User: What does the starting nanobody look like against this bacterial mRNA interferase?

Target: MKRGDIVLVNLPQPTDGAGHEQVGTRPALVVHENNSSDVISVIMIVPFTSNLKAQKFQYTILIHPTKENGLTLPSVLLVFQLRAIDKQRIGKKIGQLEETTMKKVNQEIKDLLGL

Starting nanobody: QVQLVESGGGSVQAGGSLRLSCAASGNISDFFAMGWFRQAPGKEREGVAALDVLLGETYYADSVKGRFTVSLDNAKNTVYLQMNSLKPEDTALYYCAALDEVSFGSLLDPSIYQYWGQGTQVTVSA

Co-folded model of the target and the binder:
């Protein structure tokens, strides 16, 4: 698993407070630069949403489906939702984000972080 | 422009349950977040529960975790607060609120919300 991979992730949504998680599976972009396997139990990701109205918010990128990226619907990458998740929440790799689009992601992350 | 109307408040004995509803005149899927807030007499308004509309993630004040559940029904354009195991300390005027911009602060912080309902009273007797 490497930077630019698009993977399915489980972002649990507690619904009843009984300690059971309901699993919401969604695509996410891996943005973590992996220098060594198994050094850290978490990975940095940016989630997608199919709610295309999210484009109106700052730090978002509309991504259209391609064979390379493996998305099935137009999706909005929510760069402002950059987060660490447990590697155990990562499921199947569905594709790889195109290098030209990854440049846009890099710039949005820099802007978000003030770099 | 956006109107939020709460309903479902009332009086209940401790240990009871209530479900609050928040109907919106605008499309709830247009917001970043929806939240439930409460204010007891002599206290500041405080966050109770919130929902990130884009990812469906929920957040709860520590005092209500495990007892309250926030949910969204897109078809009815309505947000719910299910309140179980109610305590006298839950007595307050409950407000629904909506946020239409990105925030990096807590979604339980009332100061970030732009649109507010008029509130519905919840009273829990011992």
């Amino acid at each position: 698993m490497k930077r630019g991979d698009i993977v399915l992730v489980n972002l649990p949504q507690p619904t009843d407070g009984a300690g059971h998680e309901q699993v919401g599976t969604r695509p996410a972009l891996v943005v973590h630069e992996n220098n060594s396997s198994d050094v850290i139990s978490v990975i940095m990701i940016v989630p997608f949403t199919s709610n295309l109205k999210a484009q109106k918010f700052q730090y978002t990128i509309l991504i259209h489906p391609t064979k390379e990226n493996g998305l099935t619907l137009p999706s909005v990458l929510l760069v402002f939702q950059l987060r660490a998740i447990d590697k155990q929440r990562i499921g199947k790799k569905i594709g790889q984000l195109e290098e030209t689009t990854m440049k846009k992601v890099n710039q949005e992350i820099k802007d978000l972080l003030g770099l | 422009q956006v109107q939020l109307v709460e309903s479902g408040g009332g009086s209940v004995q401790a240990g009871g349950s209530l479900r609050l509803s928040c109907a919106a005149s605008g499309n709830i899927s247009d917001f970043f977040a929806m939240g439930w807030f409460r204010q007891a007499p002599g206290k500041e308004r405080e966050g109770v529960a919130a929902l990130d509309v884009l990812l469906g993630e929920t957040y709860y004040a520590d005092s209500v975790k495990g007892r309250f559940t926030v949910s969204l029904d897109n078809a009815k354009n309505t947000v719910y607060l299910q309140m179980n195991s109610l305590k006298p300390e839950d007595t307050a005027l409950y407000y629904c609120a909506a946020l239409d911009e990105v925030s990096f602060g807590s979604l339980l912080d009332p100061s970030i919300y732009q649109y507010w309902g008029q509130g519905t009273q919840v009273t829990v007797s011992a």

Reply: Numbering runs sequentially along each chain, without an antibody scheme. CDR1 meets target Asn51, Lys53, Lys56, Phe57 and Phe80. CDR2 rests two leucines near target Leu78 and makes polar contacts with target Gln81 and Arg83. CDR3 reaches target Lys56, Phe80 and Leu112. Every structure here, and every gain, loss or tie, is a computational estimate rather than a measurement.

User: Before I order phenylalanine 32 to leucine, does it hurt predicted binding?

Reply: No, it is predicted to help, and becomes the incumbent, our best design so far. Like phenylalanine, this CDR1 leucine packs against target Phe57 and Phe80, while binder Leu54 gains contact with target Asn51. The smaller side chain may let the loops settle better.

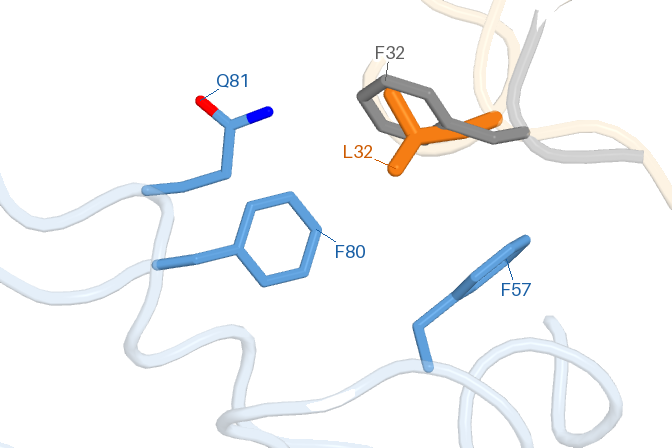
Phenylalanine 32 to leucine near target Phe57 and Phe80, with the old side chain gray, the new orange and target residues blue. Here and below, any dashes link polar atoms that lie close in one sampled model; only those that persist from model to model count as bonds in the text.

User: Which is predicted to bind more tightly, the incumbent or a variant with aspartate 52 to tyrosine, leucine 54 to arginine and phenylalanine 104 to tyrosine?

Reply: The incumbent, by a wide predicted margin. The variant has no reliable pose. The replacements disturb Asp52's hydrogen bond to target Gln81 and two hydrophobic contact sites, so blame cannot be assigned.

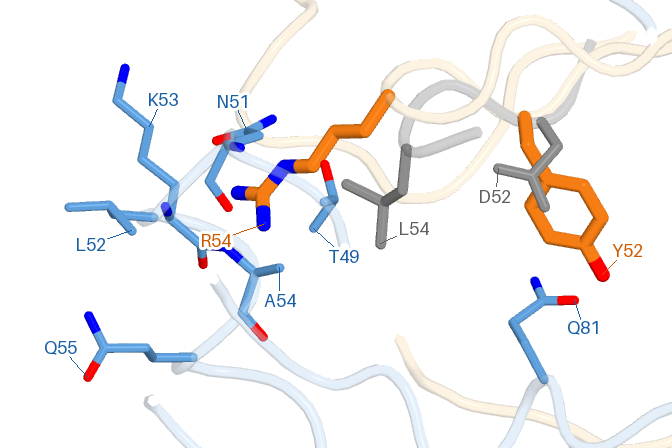
Leucine 54 to arginine and aspartate 52 to tyrosine, overlaid on the earlier pose near target Ala54 and Gln81.

User: Do serine 29 to threonine, phenylalanine 31 to tyrosine and aspartate 52 to asparagine do anything?

Reply: Yes, they greatly weaken predicted binding, leaving the placement uncertain. In the incumbent, Ser29's backbone bonds to target Asn51, Phe31 grazes target Phe57, and Asp52 bonds to target Gln81. Losing Asp52's charge may matter, but it is not isolated.

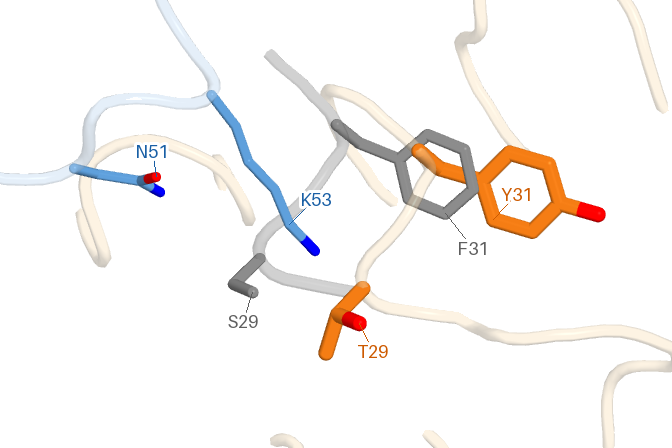
Serine 29 to threonine and phenylalanine 31 to tyrosine, with target Asn51 and Lys53.

User: Is it fair to say glycine 56 to valine outperforms the incumbent?

Reply: No, they are predicted to be on par. A glancing CDR2 contact with target Gln13 becomes a backbone hydrogen bond, without evident benefit. The incumbent stays.

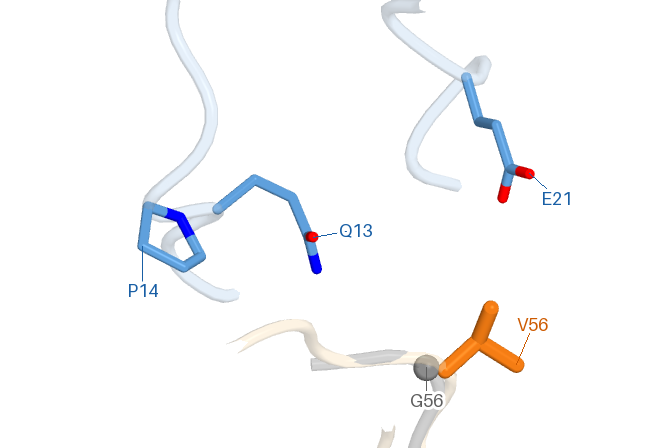
Glycine 56 to valine beside target Gln13 and Pro14.

User: Would leucine 54 to lysine hurt?

Reply: Yes, predicted binding suffers badly, and no dependable pose emerges. This CDR2 leucine lies against target Asn51, Ala54 and Leu78. A positive charge probably suits that partly greasy site poorly, especially near target Lys53.

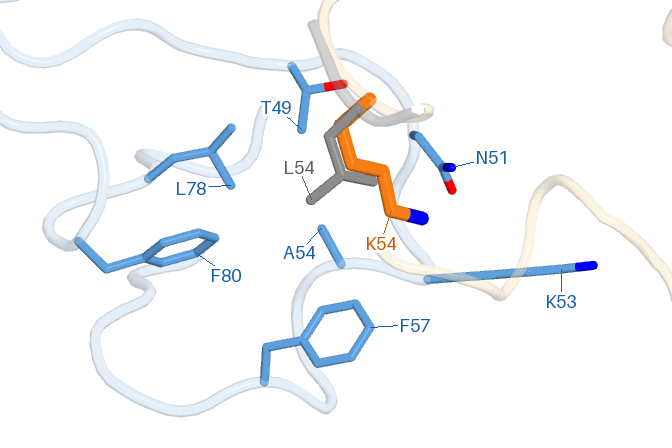
Leucine 54 to lysine, overlaid on the earlier pose among target Lys53, Ala54 and Leu78.

User: How does the incumbent compare with aspartate 30 to glutamine, leucine 54 to phenylalanine and glycine 56 to aspartate together?

Reply: The variant is predicted to bind more tightly, and all three carry forward. Gln30 gives up the salt bridge to target Lys53 but keeps its backbone bond to target Lys56. Phe54 leaves target Leu78 and spreads across target Thr49, Asn51, Lys53, Ala54 and Phe57, while binder Asp56 only brushes the surface. Broader packing could explain the gain, though no replacement earns individual credit.

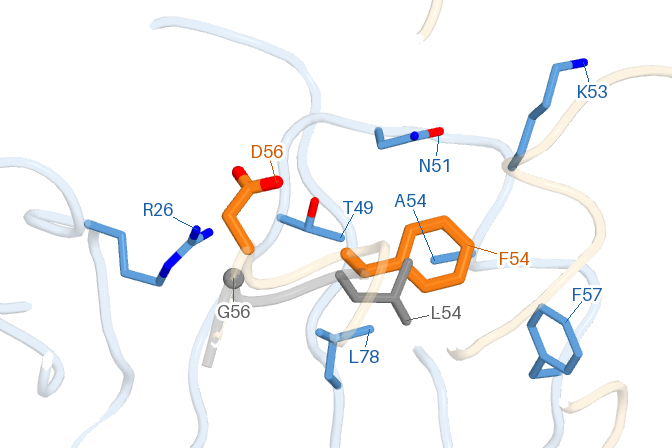
Leucine 54 to phenylalanine and glycine 56 to aspartate, with target Arg26, Thr49 and Phe57.

User: Do asparagine 27 to tryptophan and phenylalanine 31 to tyrosine change anything?

Reply: Not really; the prediction is neutral, so neither is kept. Trp27 rests on target Lys53 as asparagine does, and Tyr31 loses a faint contact with target Phe57. Neighboring hydrogen bonds rearrange without net gain.

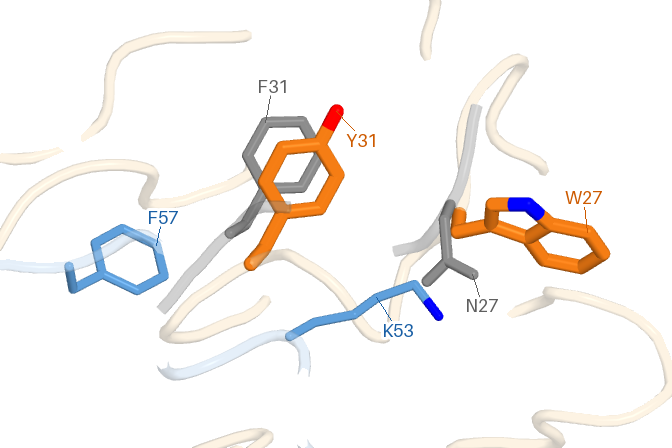
Asparagine 27 to tryptophan and phenylalanine 31 to tyrosine, with target Lys53 and Phe57.

User: Does phenylalanine 54 to tyrosine with valine 102 to tyrosine beat the incumbent?

Reply: No, it is predicted to fall far short. Tyr54 loses packing against target Thr49, and CDR3's Tyr102 trades target Tyr59 for Leu112. The pose shifts, and binder Asp100 loses its salt bridge to target Lys56, perhaps because of the added bulk.

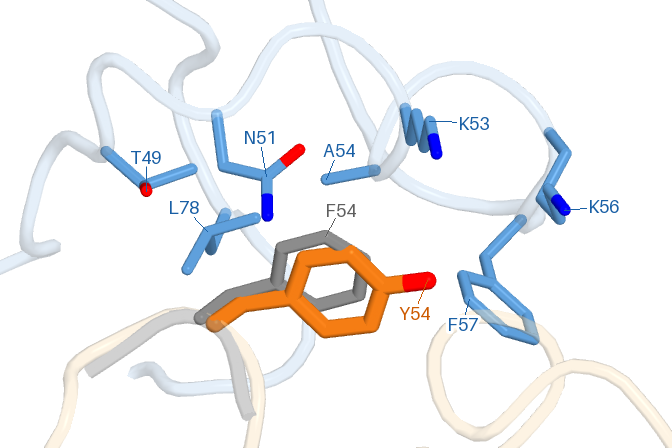
Phenylalanine 54 to tyrosine among target Thr49, Ala54 and Phe57.

User: Is there any harm in serine 29 to aspartate with phenylalanine 31 to tyrosine?

Reply: No, the step is predicted to be essentially neutral, and the incumbent remains. Asp29 keeps the hydrogen bond to target Asn51 and adds a salt bridge to target Lys53; Tyr31 just skims target Phe57. The cost of stripping water from the charges may offset their attraction.

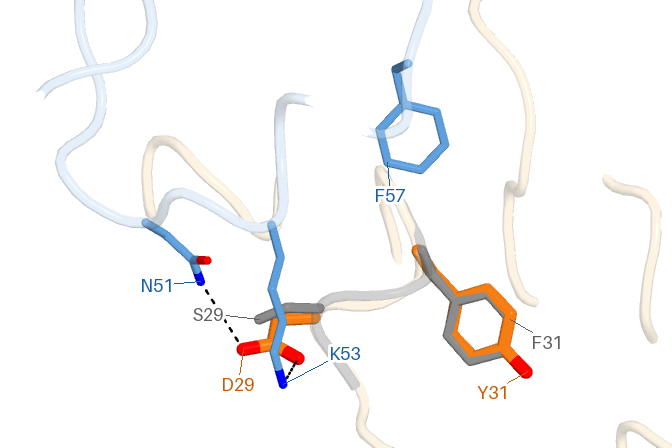
Serine 29 to aspartate and phenylalanine 31 to tyrosine, with target Asn51, Lys53 and Phe57.

User: Which is expected to be tighter, threonine 58 to valine or the incumbent?

Reply: Neither; their predictions look equivalent, so threonine stays. Both similarly sized side chains graze target Pro14, and valine also brushes target Gln13. This CDR2 position seems peripheral.

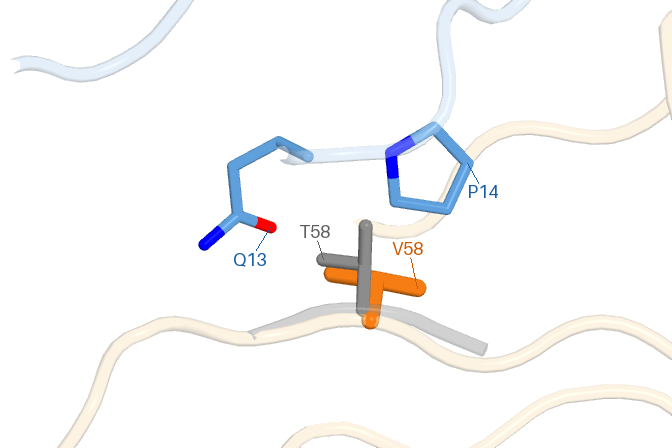
Threonine 58 to valine near target Gln13 and Pro14.

User: Does serine 106 to proline do anything at all?

Reply: Not in the predictions, and it is left out. Neither residue makes lasting contact with the target from this CDR3 position.

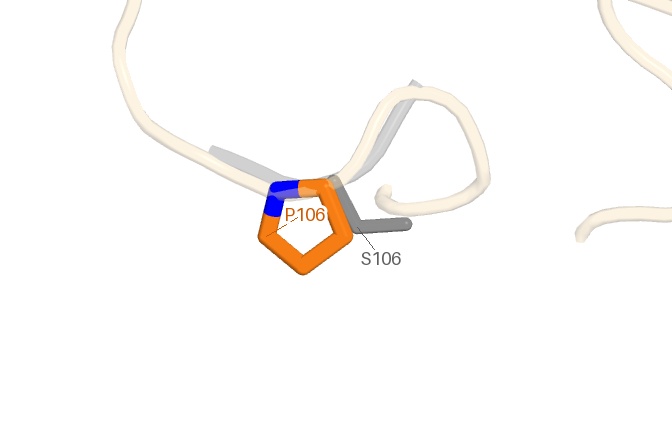
Serine 106 to proline, with no target residue close enough to draw.

User: Do aspartate 52 to serine, leucine 55 to phenylalanine and glutamate 57 to arginine outperform the incumbent?

Reply: No, they are predicted to do far worse, with no trustworthy pose. The step removes Asp52's carboxylate, enlarges the leucine nestled among target Arg26, Pro47, Leu78 and Gln81, and reverses the charge paired with target Arg83. Any of these could be responsible.

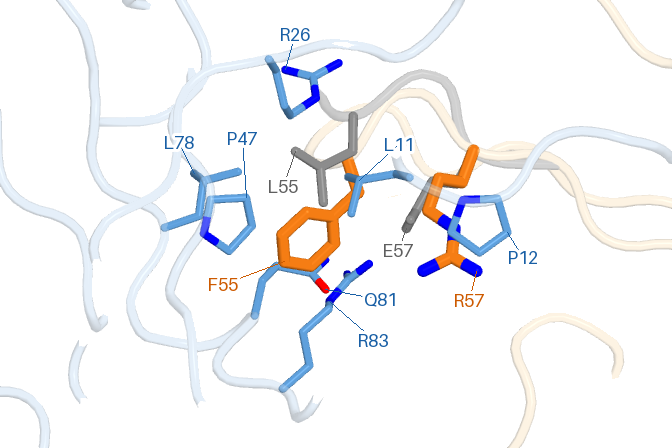
Leucine 55 to phenylalanine and glutamate 57 to arginine, overlaid on the earlier pose near target Pro47 and Arg83.

User: Before I order phenylalanine 54 to tyrosine alone, does it hurt?

Reply: Yes, predicted binding suffers. Tyr54 keeps the same target partners, including the backbone bond to Thr49, so the contacts do not explain the loss. The hydroxyl may be awkward to bury.

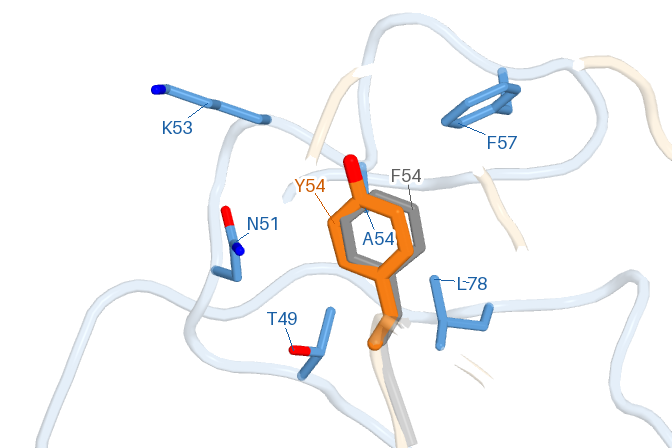
Phenylalanine 54 to tyrosine beside target Thr49, Asn51 and Phe57.

User: Compare phenylalanine 54 to methionine plus glycine 105 to arginine with the incumbent: which is predicted to bind more tightly?

Reply: The variant comes out ahead in the predictions, and becomes the incumbent. Met54 releases target Lys53 but keeps target Thr49, Asn51, Ala54 and Phe57. Position 105 in CDR3 makes no persistent contact before or after. Flexible, nonpolar methionine may fit better, but an indirect contribution from arginine remains possible.

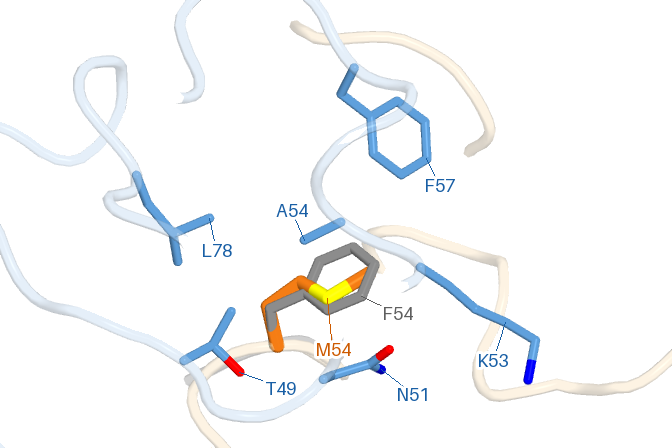
Phenylalanine 54 to methionine among target Thr49, Asn51, Ala54 and Phe57.

User: Do leucine 32 to tyrosine, methionine 54 to asparagine and aspartate 100 to methionine affect predicted binding?

Reply: Yes, they weaken it sharply in the predictions, and no convincing pose remains. Two nonpolar residues against target Phe57 gain polar groups, and the charge pairing with target Lys56 disappears. Their separate costs are unknown.

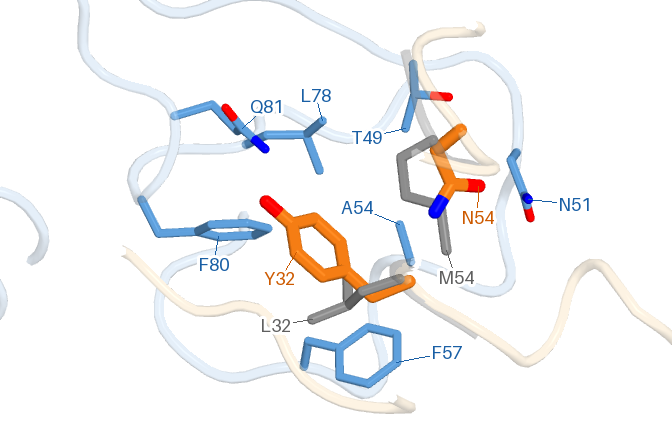
Methionine 54 to asparagine and leucine 32 to tyrosine, overlaid on the earlier pose near target Phe57 and Phe80.

User: Is glutamine 30 to arginine with valine 102 to isoleucine an improvement?

Reply: No, it is predicted to underperform. Ile102 extends valine's contact with target Phe80 to target Phe57 and Gln58. Arg30 keeps the backbone bond to target Lys56 but loses glutamine's other hydrogen bond and brings like charges together. Repulsion may outweigh the extra packing.

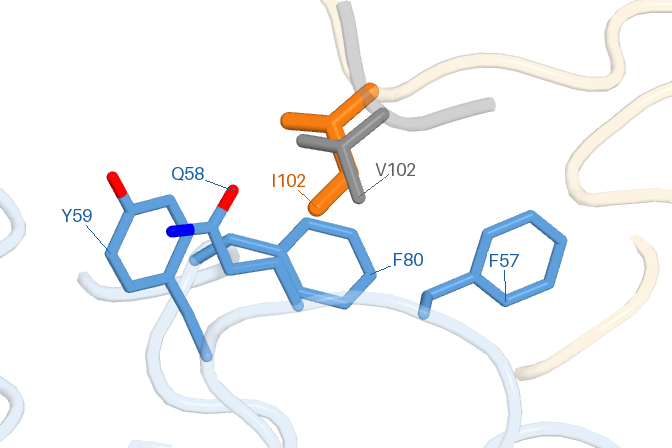
Valine 102 to isoleucine near target Phe57, Gln58 and Phe80.

User: Which design is best overall?

Reply: The incumbent, which carries Gln30, Leu32, Met54, Asp56 and Arg105. It has a confidently modelled interface and is predicted to bind far better than the start.

Final nanobody: QVQLVESGGGSVQAGGSLRLSCAASGNISQFLAMGWFRQAPGKEREGVAALDVMLDETYYADSVKGRFTVSLDNAKNTVYLQMNSLKPEDTALYYCAALDEVSFRSLLDPSIYQYWGQGTQVTVSA

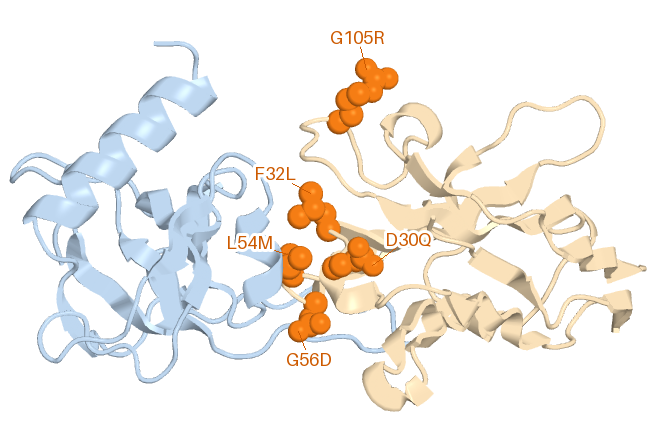
The final complex, with the target pale blue, the binder pale orange and side chains differing from the start as orange spheres.

User: So what does this target want from a binder?

Reply: The predictions favor a nonpolar center with polar partners around it. Binder position 54 does well with methionine or phenylalanine against target Thr49, Ala54 and Phe57. Leucine is preferred to phenylalanine at 32, against target Phe57 and Phe80. Binder Leu55 packs by target Pro47 and Leu78, while binder Val102 and Phe104 cover target Phe80.

Around these, the favored design pairs binder Asp52 with target Gln81, binder Glu57 with target Arg83, and binder Gln30 and Asp100 with target Lys56. Every step replacing Asp52 fares far worse, though always alongside other replacements.

The predictions argue against lysine or tyrosine at 54 and, more tentatively, other polar residues there, arginine at 30, and removing those acidic side chains. The replacements tried at binder positions 27, 58 and 106 offer no predicted gain.